# Fitting a nanobody to Rpo5

How does a binder grip a surface where greasy side chains lie beside charged ones? Covering hydrocarbon pays, but polar groups pulled out of water need new partners. That is the problem posed by this site on Rpo5, a DNA-directed RNA polymerase subunit from unclassified Theionarchaea.

Target sequence: MKFDPTHHEIVPEHIKLEDEEVEKLLKDYDITKDKLPLIKVTDPIVKAIGAKPGQVLKIVRKGSPAGEAVAYRLVVK

Starting nanobody: QVQLVESGGGSVQAGGSLRLSCAASGSIRSLSLVGWFRQAPGKEREGVAALDIAIGFPYYADSVKGRFTVSLDNAKNTVYLQMNSLKPEDTALYYCAATTIFSSGALGPEEYDYWGQGTQVTVSA

This is the structural model for those sequences.
């Protein structure tokens, strides 16, 4: 399946964070990386965006009933 | 360990509605997915609906889209499955399941680590 980011507005956006962004996130939330929720590297979405274990994804859902929802997930093997 | 307890099953005539509840031991916010599965006699367990707990994103099997709604009530620490316009083919034992590792294959039972004991839904013609 080809994941199409062309604004179907049903599928949340998945963004790979840069190392600096991850460090800021962990500091802002006062947590360590191992406290992040997980997603497997074998997940089709992870494969589609080319994310690797150890990388952190920002997930953005627009158009939810409460507006924009954001979550973060650590890619694991 | 996470314990899941389903409730709300029962008998209803075709066209009717039921709401299933899934209560979790501990905080439901610590889970990544909560899903609803069903198994009719002689058939394989199939995914019906699931909810990405962090962002509220729902997943539905094609056979239930537009009829079923999955939702989370944080205050009650409970995930619901609202089932409308029920059909005899919806008759099954319905299970709540959960996992702490997210998967975009949210309707695949193999992605889930914790399972409830099930609640029976019977829809008569």
């Amino acid at each position: 399946m080809k994941f199409d980011p062309t604004h179907h507005e049903i599928v949340p956006e998945h963004i790979k964070l840069e190392d600096e962004e991850v460090e800021k996130l962990l500091k802002d939330y006062d947590i360590t990386k191992d406290k992040l929720p997980l997603i497997k590297v074998t997940d089709p979405i992870v494969k589609a965006i080319g994310a690797k274990p150890g990388q952190v994804l920002k997930i953005v859902r627009k158009g939810s009933p409460a507006g924009e929802a954001v979550a973060y997930r650590l890619v694991v093997k | 360990q996470v314990q899941l307890v389903e409730s709300g099953g029962g008998s209803v005539q075709a066209g009717g509605s039921l709401r299933l509840s899934c209560a979790a031991s501990g905080s439901i916010r610590s889970l990544s997915l909560v899903g609803w599965f069903r198994q009719a006699p002689g058939k394989e367990r199939e995914g019906v609906a699931a909810l990405d707990i962090a962002i509220g994103f729902p997943y539905y099997a094609d056979s239930v889209k537009g009829r079923f709604t999955v939702s989370l009530d944080n205050a009650k620490n409970t995930v619901y499955l609202q089932m409308n316009s029920l059909k005899p083919e919806d008759t099954a034992l319905y299970y709540c399941a959960a996992t702490t590792i997210f998967s975009s294959g949210a309707l695949g039972p193999e992605e889930y680590d914790y399972w409830g004991q099930g609640t029976q839904v019977t829809v008569s013609a």

All structures and binding effects here are computed, so experiments might tell a different story. Numbering runs sequentially along each chain, without an antibody scheme. Every swap is in the nanobody, and each is made on, and compared with, the best design so far.

## S103N

Does S103N tend to improve or spoil binding? It is predicted to spoil it, so serine stays. In CDR3, S103 only grazes the target's D43. Asparagine offers a longer polar side chain, but this design cannot be placed reliably, and the contacts do not say why.

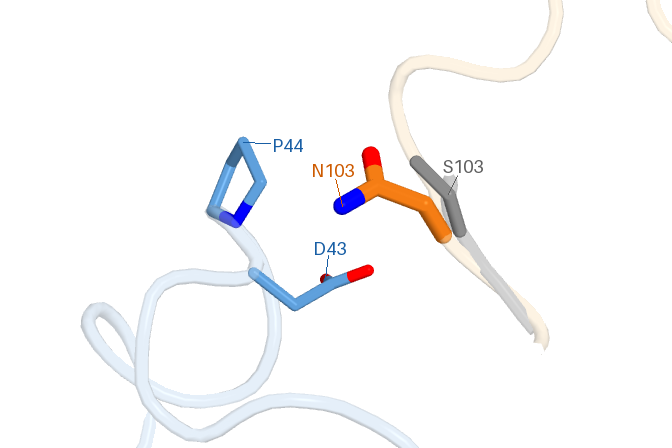
S103N near target D43 and P44, with the old side chain gray, the new one orange and target residues blue. Only one of the repeated predictions is pictured each time, with dashes for its possible hydrogen bonds; only those that persist from model to model count as bonds in the text.

## F57L

Does F57L bind more tightly or more loosely? More tightly, by prediction, and it becomes the best design so far. In CDR2, phenylalanine lies against target I10, V11, P12 and R61, while leucine keeps only P12 and R61. The shorter reach apparently suffices, though it does not explain the gain.

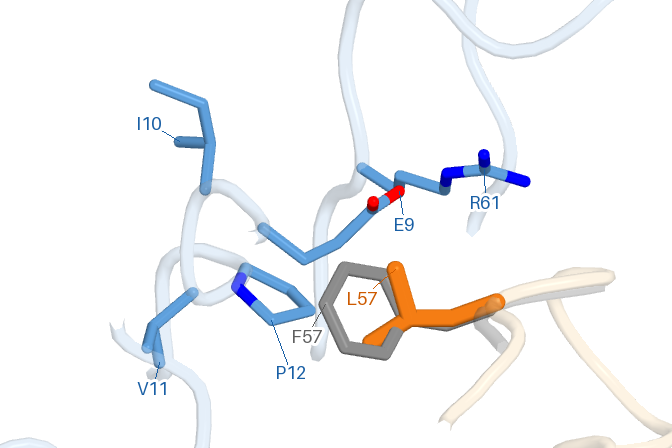
F57L beside target E9, I10, V11, P12 and R61.

## Y59G

What should we expect from Y59G? Much weaker predicted binding. Y59 in CDR2 has no lasting target contact, yet with glycine the binding arrangement becomes uncertain. Perhaps the ring supports the nanobody's own structure, or glycine loosens the backbone.

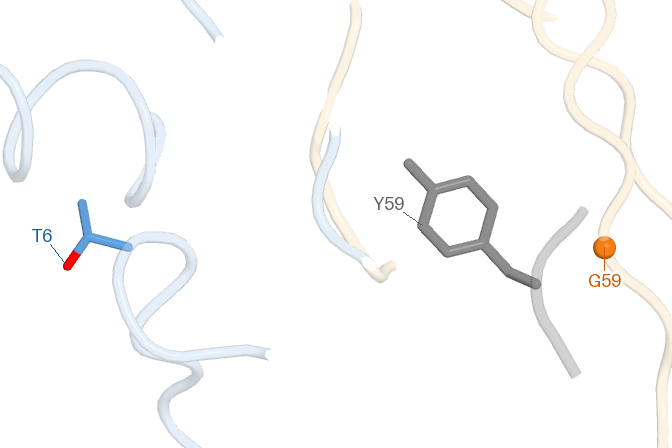
Y59G with target T6.

## S103Y

Does S103Y help or hurt? It hurts predicted binding badly. Serine's light touch on target D43 gives way to a design with no dependable fit. Tyrosine keeps a hydroxyl, but its ring may be too bulky here.

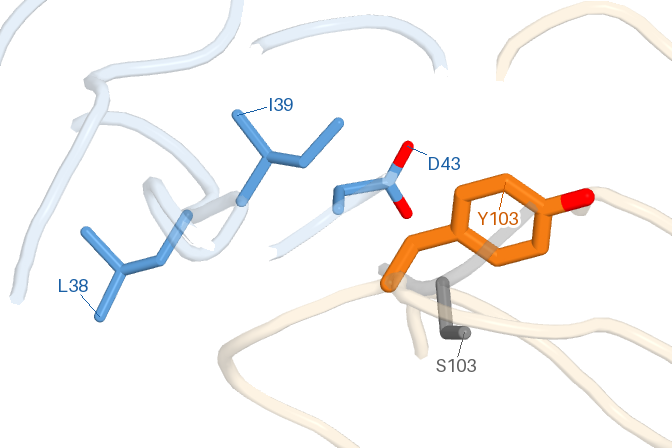
S103Y laid onto the earlier design's pose, near target L38, I39 and D43.

## S32T

Is the grip tighter or looser with S32T? Neither: predicted binding is about the same, and we keep serine. Both residues brush target P37 and L38 from CDR1, so the extra methyl seems tolerated but adds little.

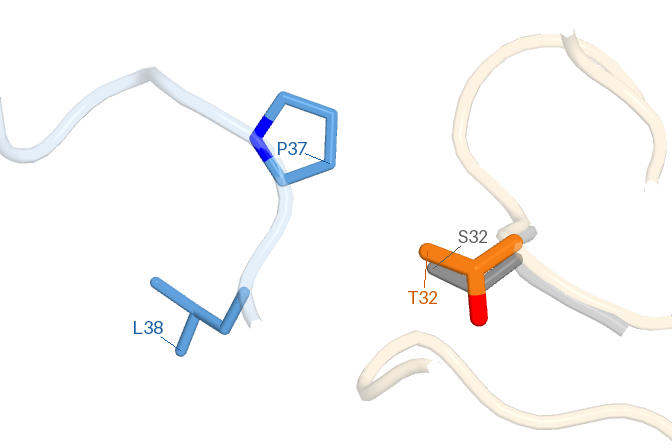
S32T beside target P37 and L38.

## I55R

What is the expected effect of I55R? A large loss of binding. In CDR2, I55 nestles against target P12, R61, A69 and A71, and its backbone hydrogen-bonds to R61. The variant has no clear placement, plausibly because it brings a long, positive side chain to a greasy patch beside another arginine.

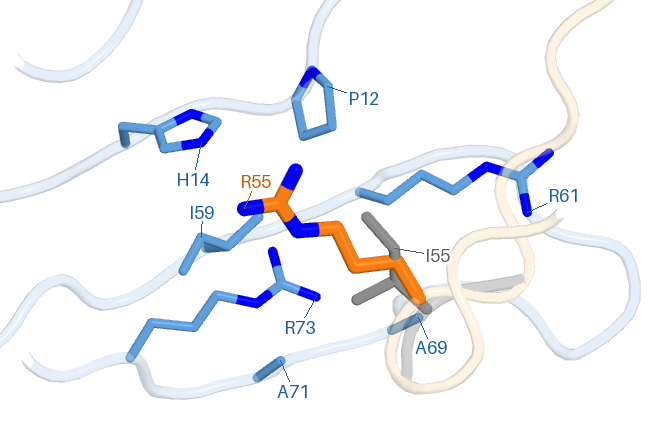
I55R laid onto the earlier design's pose, among target P12, I59, R61, A69, A71 and R73.

## I101F

Does I101F improve binding or spoil it? The prediction is that it spoils it severely. I101 in CDR3 rests on target L38, I39 and K40, whereas the phenylalanine design finds no convincing fit. Both residues are hydrophobic, so size and shape probably matter.

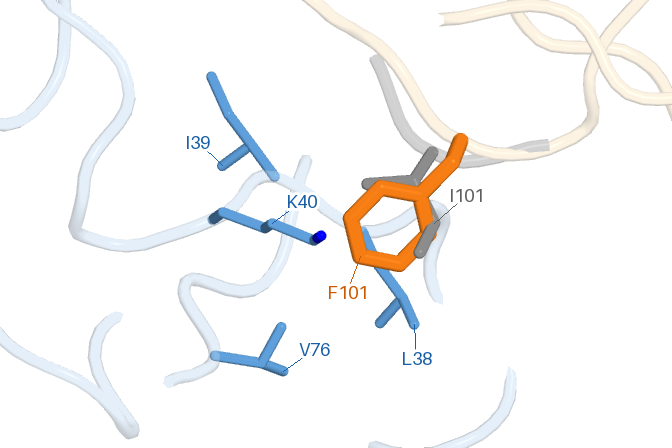
I101F near target L38, I39, K40 and V76.

## S103G

Does S103G hold the target more tightly or more loosely? Far more loosely, as modelled, and its position on the target is uncertain. Losing serine's faint contact with target D43 hardly explains that. Glycine may leave CDR3 too flexible.

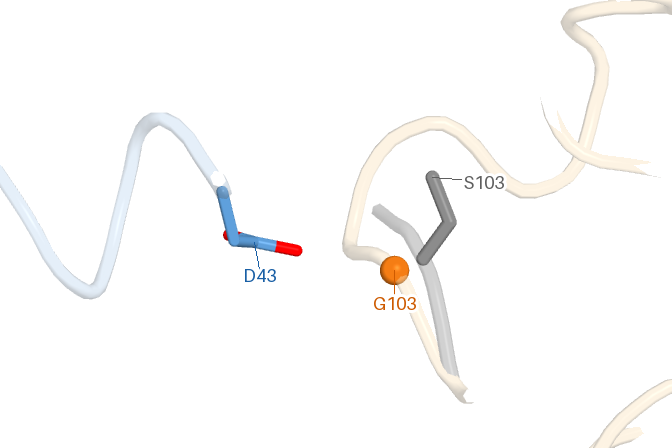
S103G beside target D43.

## D52N

What does D52N do to binding? It is expected to diminish it sharply. D52 in CDR2 forms a salt bridge with target R73, and the asparagine design has no trustworthy placement. Since the swap preserves size while removing charge, the charge is probably what counts.

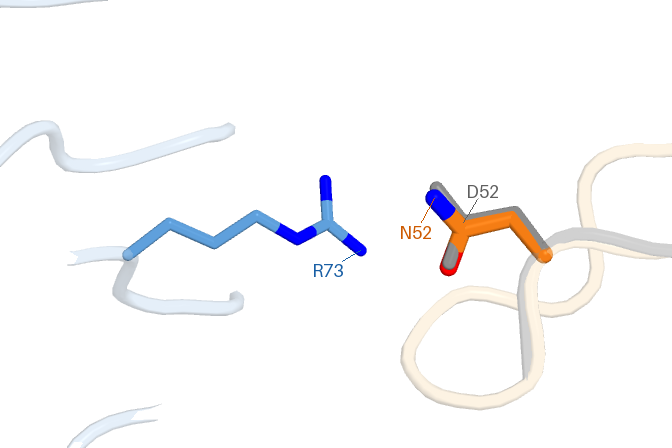
D52N laid onto the earlier design's pose, with target R73.

## I55Q

Is I55Q likely to help or harm? It does great harm to predicted binding, leaving the fit unresolved. Glutamine is neutral, so charge repulsion cannot be the whole story at this position. Both replacements suggest that target P12, A69 and A71 favor compact hydrocarbon.

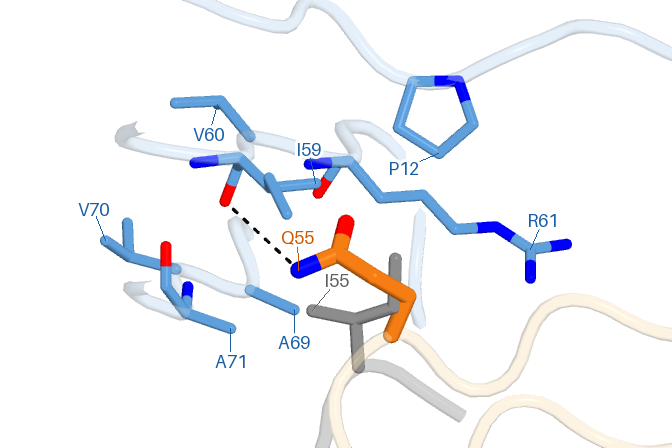
I55Q among target P12, I59, R61, A69 and A71.

## L57D

Tighter or looser with L57D? Much looser, the prediction says, with no settled arrangement. Aspartate might in principle pair with target R61, but it gives up leucine's nonpolar cover over P12 and R61. That cover appears more valuable.

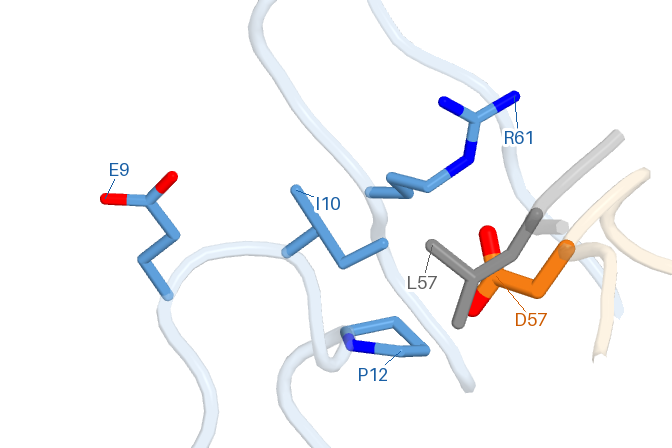
L57D near target E9, I10, P12 and R61.

## S104I

What effect should S104I have? A steep fall in predicted binding. In CDR3, S104 hydrogen-bonds to target D43 through both backbone and side chain, and touches I45. The variant cannot be positioned with confidence. Isoleucine might suit I45, but it lacks the hydroxyl and may crowd D43.

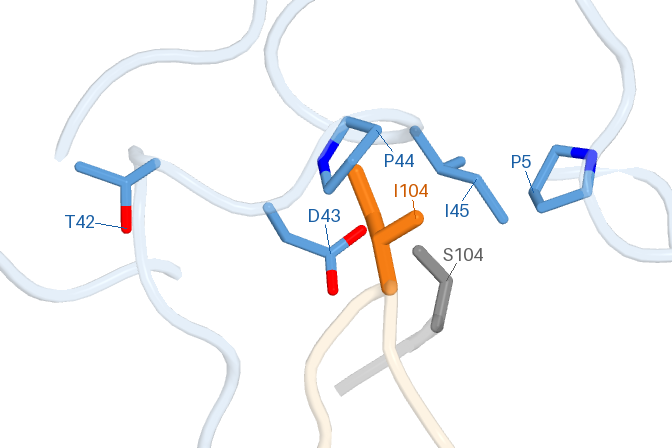
S104I laid onto the earlier design's pose, near target T42, D43, P44 and I45.

## S32Y

Does S32Y tend to aid binding or undermine it? It strongly undermines predicted binding and leaves the placement in doubt. Serine and threonine both skim target P37 and L38, so there may be room only for something small.

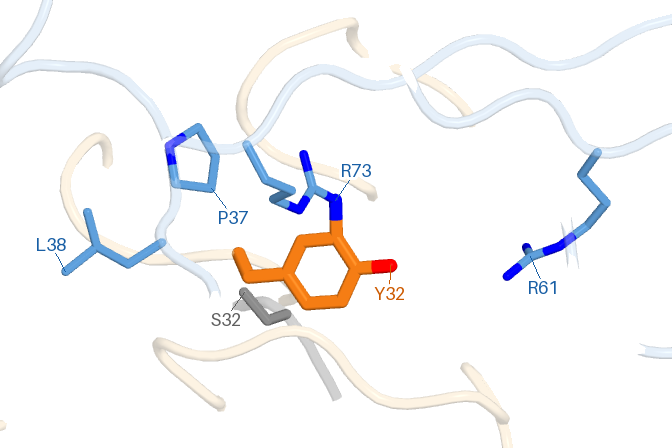
S32Y with target P37, L38, R61 and R73.

## S103N with L57

With leucine at 57, does S103N bind more tightly or more loosely? More tightly, by prediction, making it the best design so far. Where serine grazed target D43, asparagine leans on it and hydrogen-bonds to T42. The nanobody's F102 gains a backbone-to-backbone hydrogen bond with target K40, and its E111 gains a salt bridge to the same lysine, while S104 loses touch with target I45.

CDR3 seems to settle differently. The same swap hurt alongside F57, so its value appears to depend on the background, for reasons the contacts do not reveal.

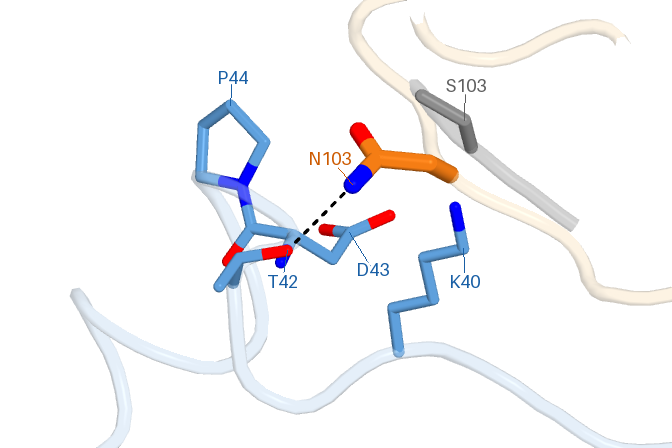
S103N beside target K40, T42, D43 and P44.

## G105L

What do we expect of G105L? Enhanced binding, in the model, and we carry it forward. G105 in CDR3 makes no steady target contact, while leucine reaches target P44. Covering proline's nonpolar ring is a likely source of the gain.

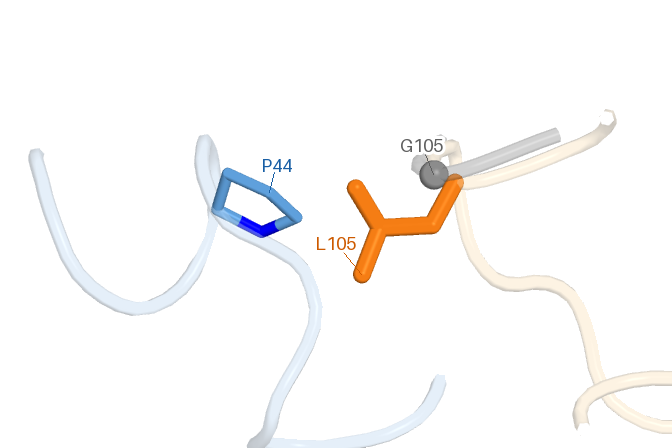
G105L beside target P44.

## D52W

Does D52W improve matters or spoil them? It spoils predicted binding by a wide margin, with no reliable fit. Tryptophan can stack against arginine, but cannot form aspartate's salt bridge with target R73. As with asparagine, the missing charge is a likely cause, and bulk may add to it.

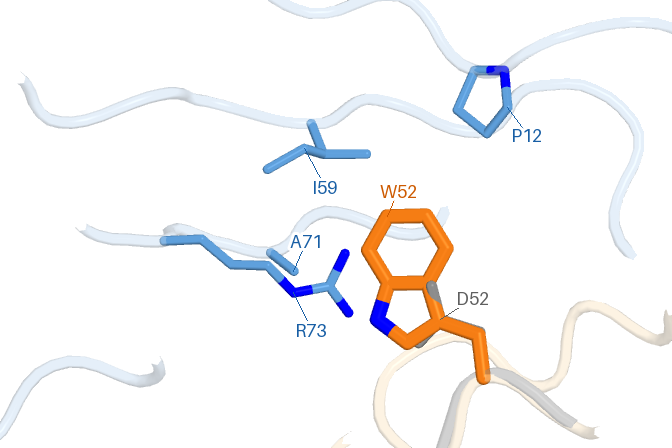
D52W laid onto the earlier design's pose, among target P12, I59, A71 and R73.

## L57F

Does returning to phenylalanine with L57F tighten or loosen binding? Neither: it is predicted to bind about as well, and leucine stays. The ring regains target I10 and V11 while keeping P12 and R61. Leucine's earlier advantage is not evident with N103 and L105 present.

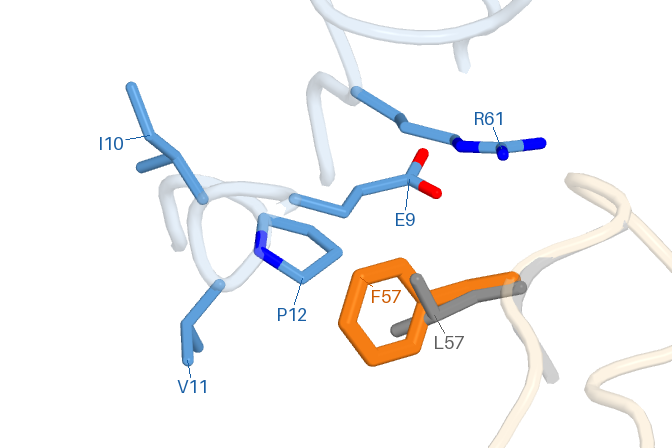
L57F beside target E9, I10, V11, P12 and R61.

## What the target asks of a binder

The best design overall carries F57L/S103N/G105L. It is predicted to bind far better than the start, with a confidently modelled interface.

Final nanobody: QVQLVESGGGSVQAGGSLRLSCAASGSIRSLSLVGWFRQAPGKEREGVAALDIAIGLPYYADSVKGRFTVSLDNAKNTVYLQMNSLKPEDTALYYCAATTIFNSLALGPEEYDYWGQGTQVTVSA

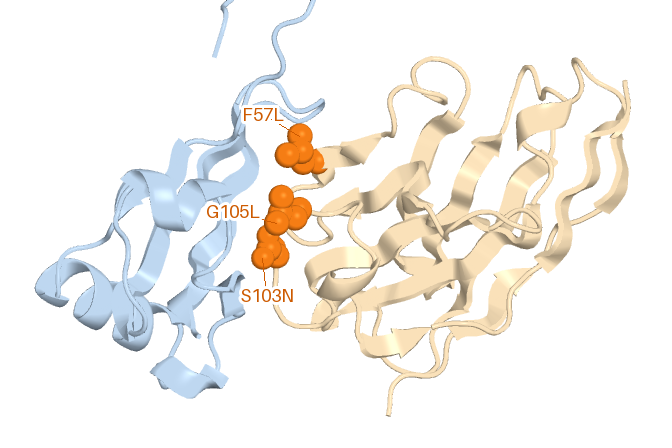
The final complex, with the target pale blue, the nanobody pale orange and the side chains that differ from the start as orange spheres.

In CDR2, the predictions favor a negative charge at 52 facing target R73, isoleucine at 55 against P12, R61 and A69, and leucine or phenylalanine at 57 over P12 and R61. The backbones of the nanobody's I55 and G56 also hydrogen-bond to target R61.

In CDR3, they favor isoleucine at 101 along target L38 to K40, asparagine at 103 for T42 (seen to help with L57 present), serine at 104 for D43, and leucine at 105 on P44. The nanobody's F102 pairs its backbone with target L38 and K40 and contacts I39 and R73, while E111 offers K40 a countercharge. Neither position was varied.

The predictions argue against removing the charge at 52, putting polar side chains at 55 or aspartate at 57, adding aromatic bulk at 32, 101 or 103, and trading the hydroxyl at 104 for isoleucine. They also disfavor glycine at 59 or 103, where the original side chains seem to matter despite little direct contact.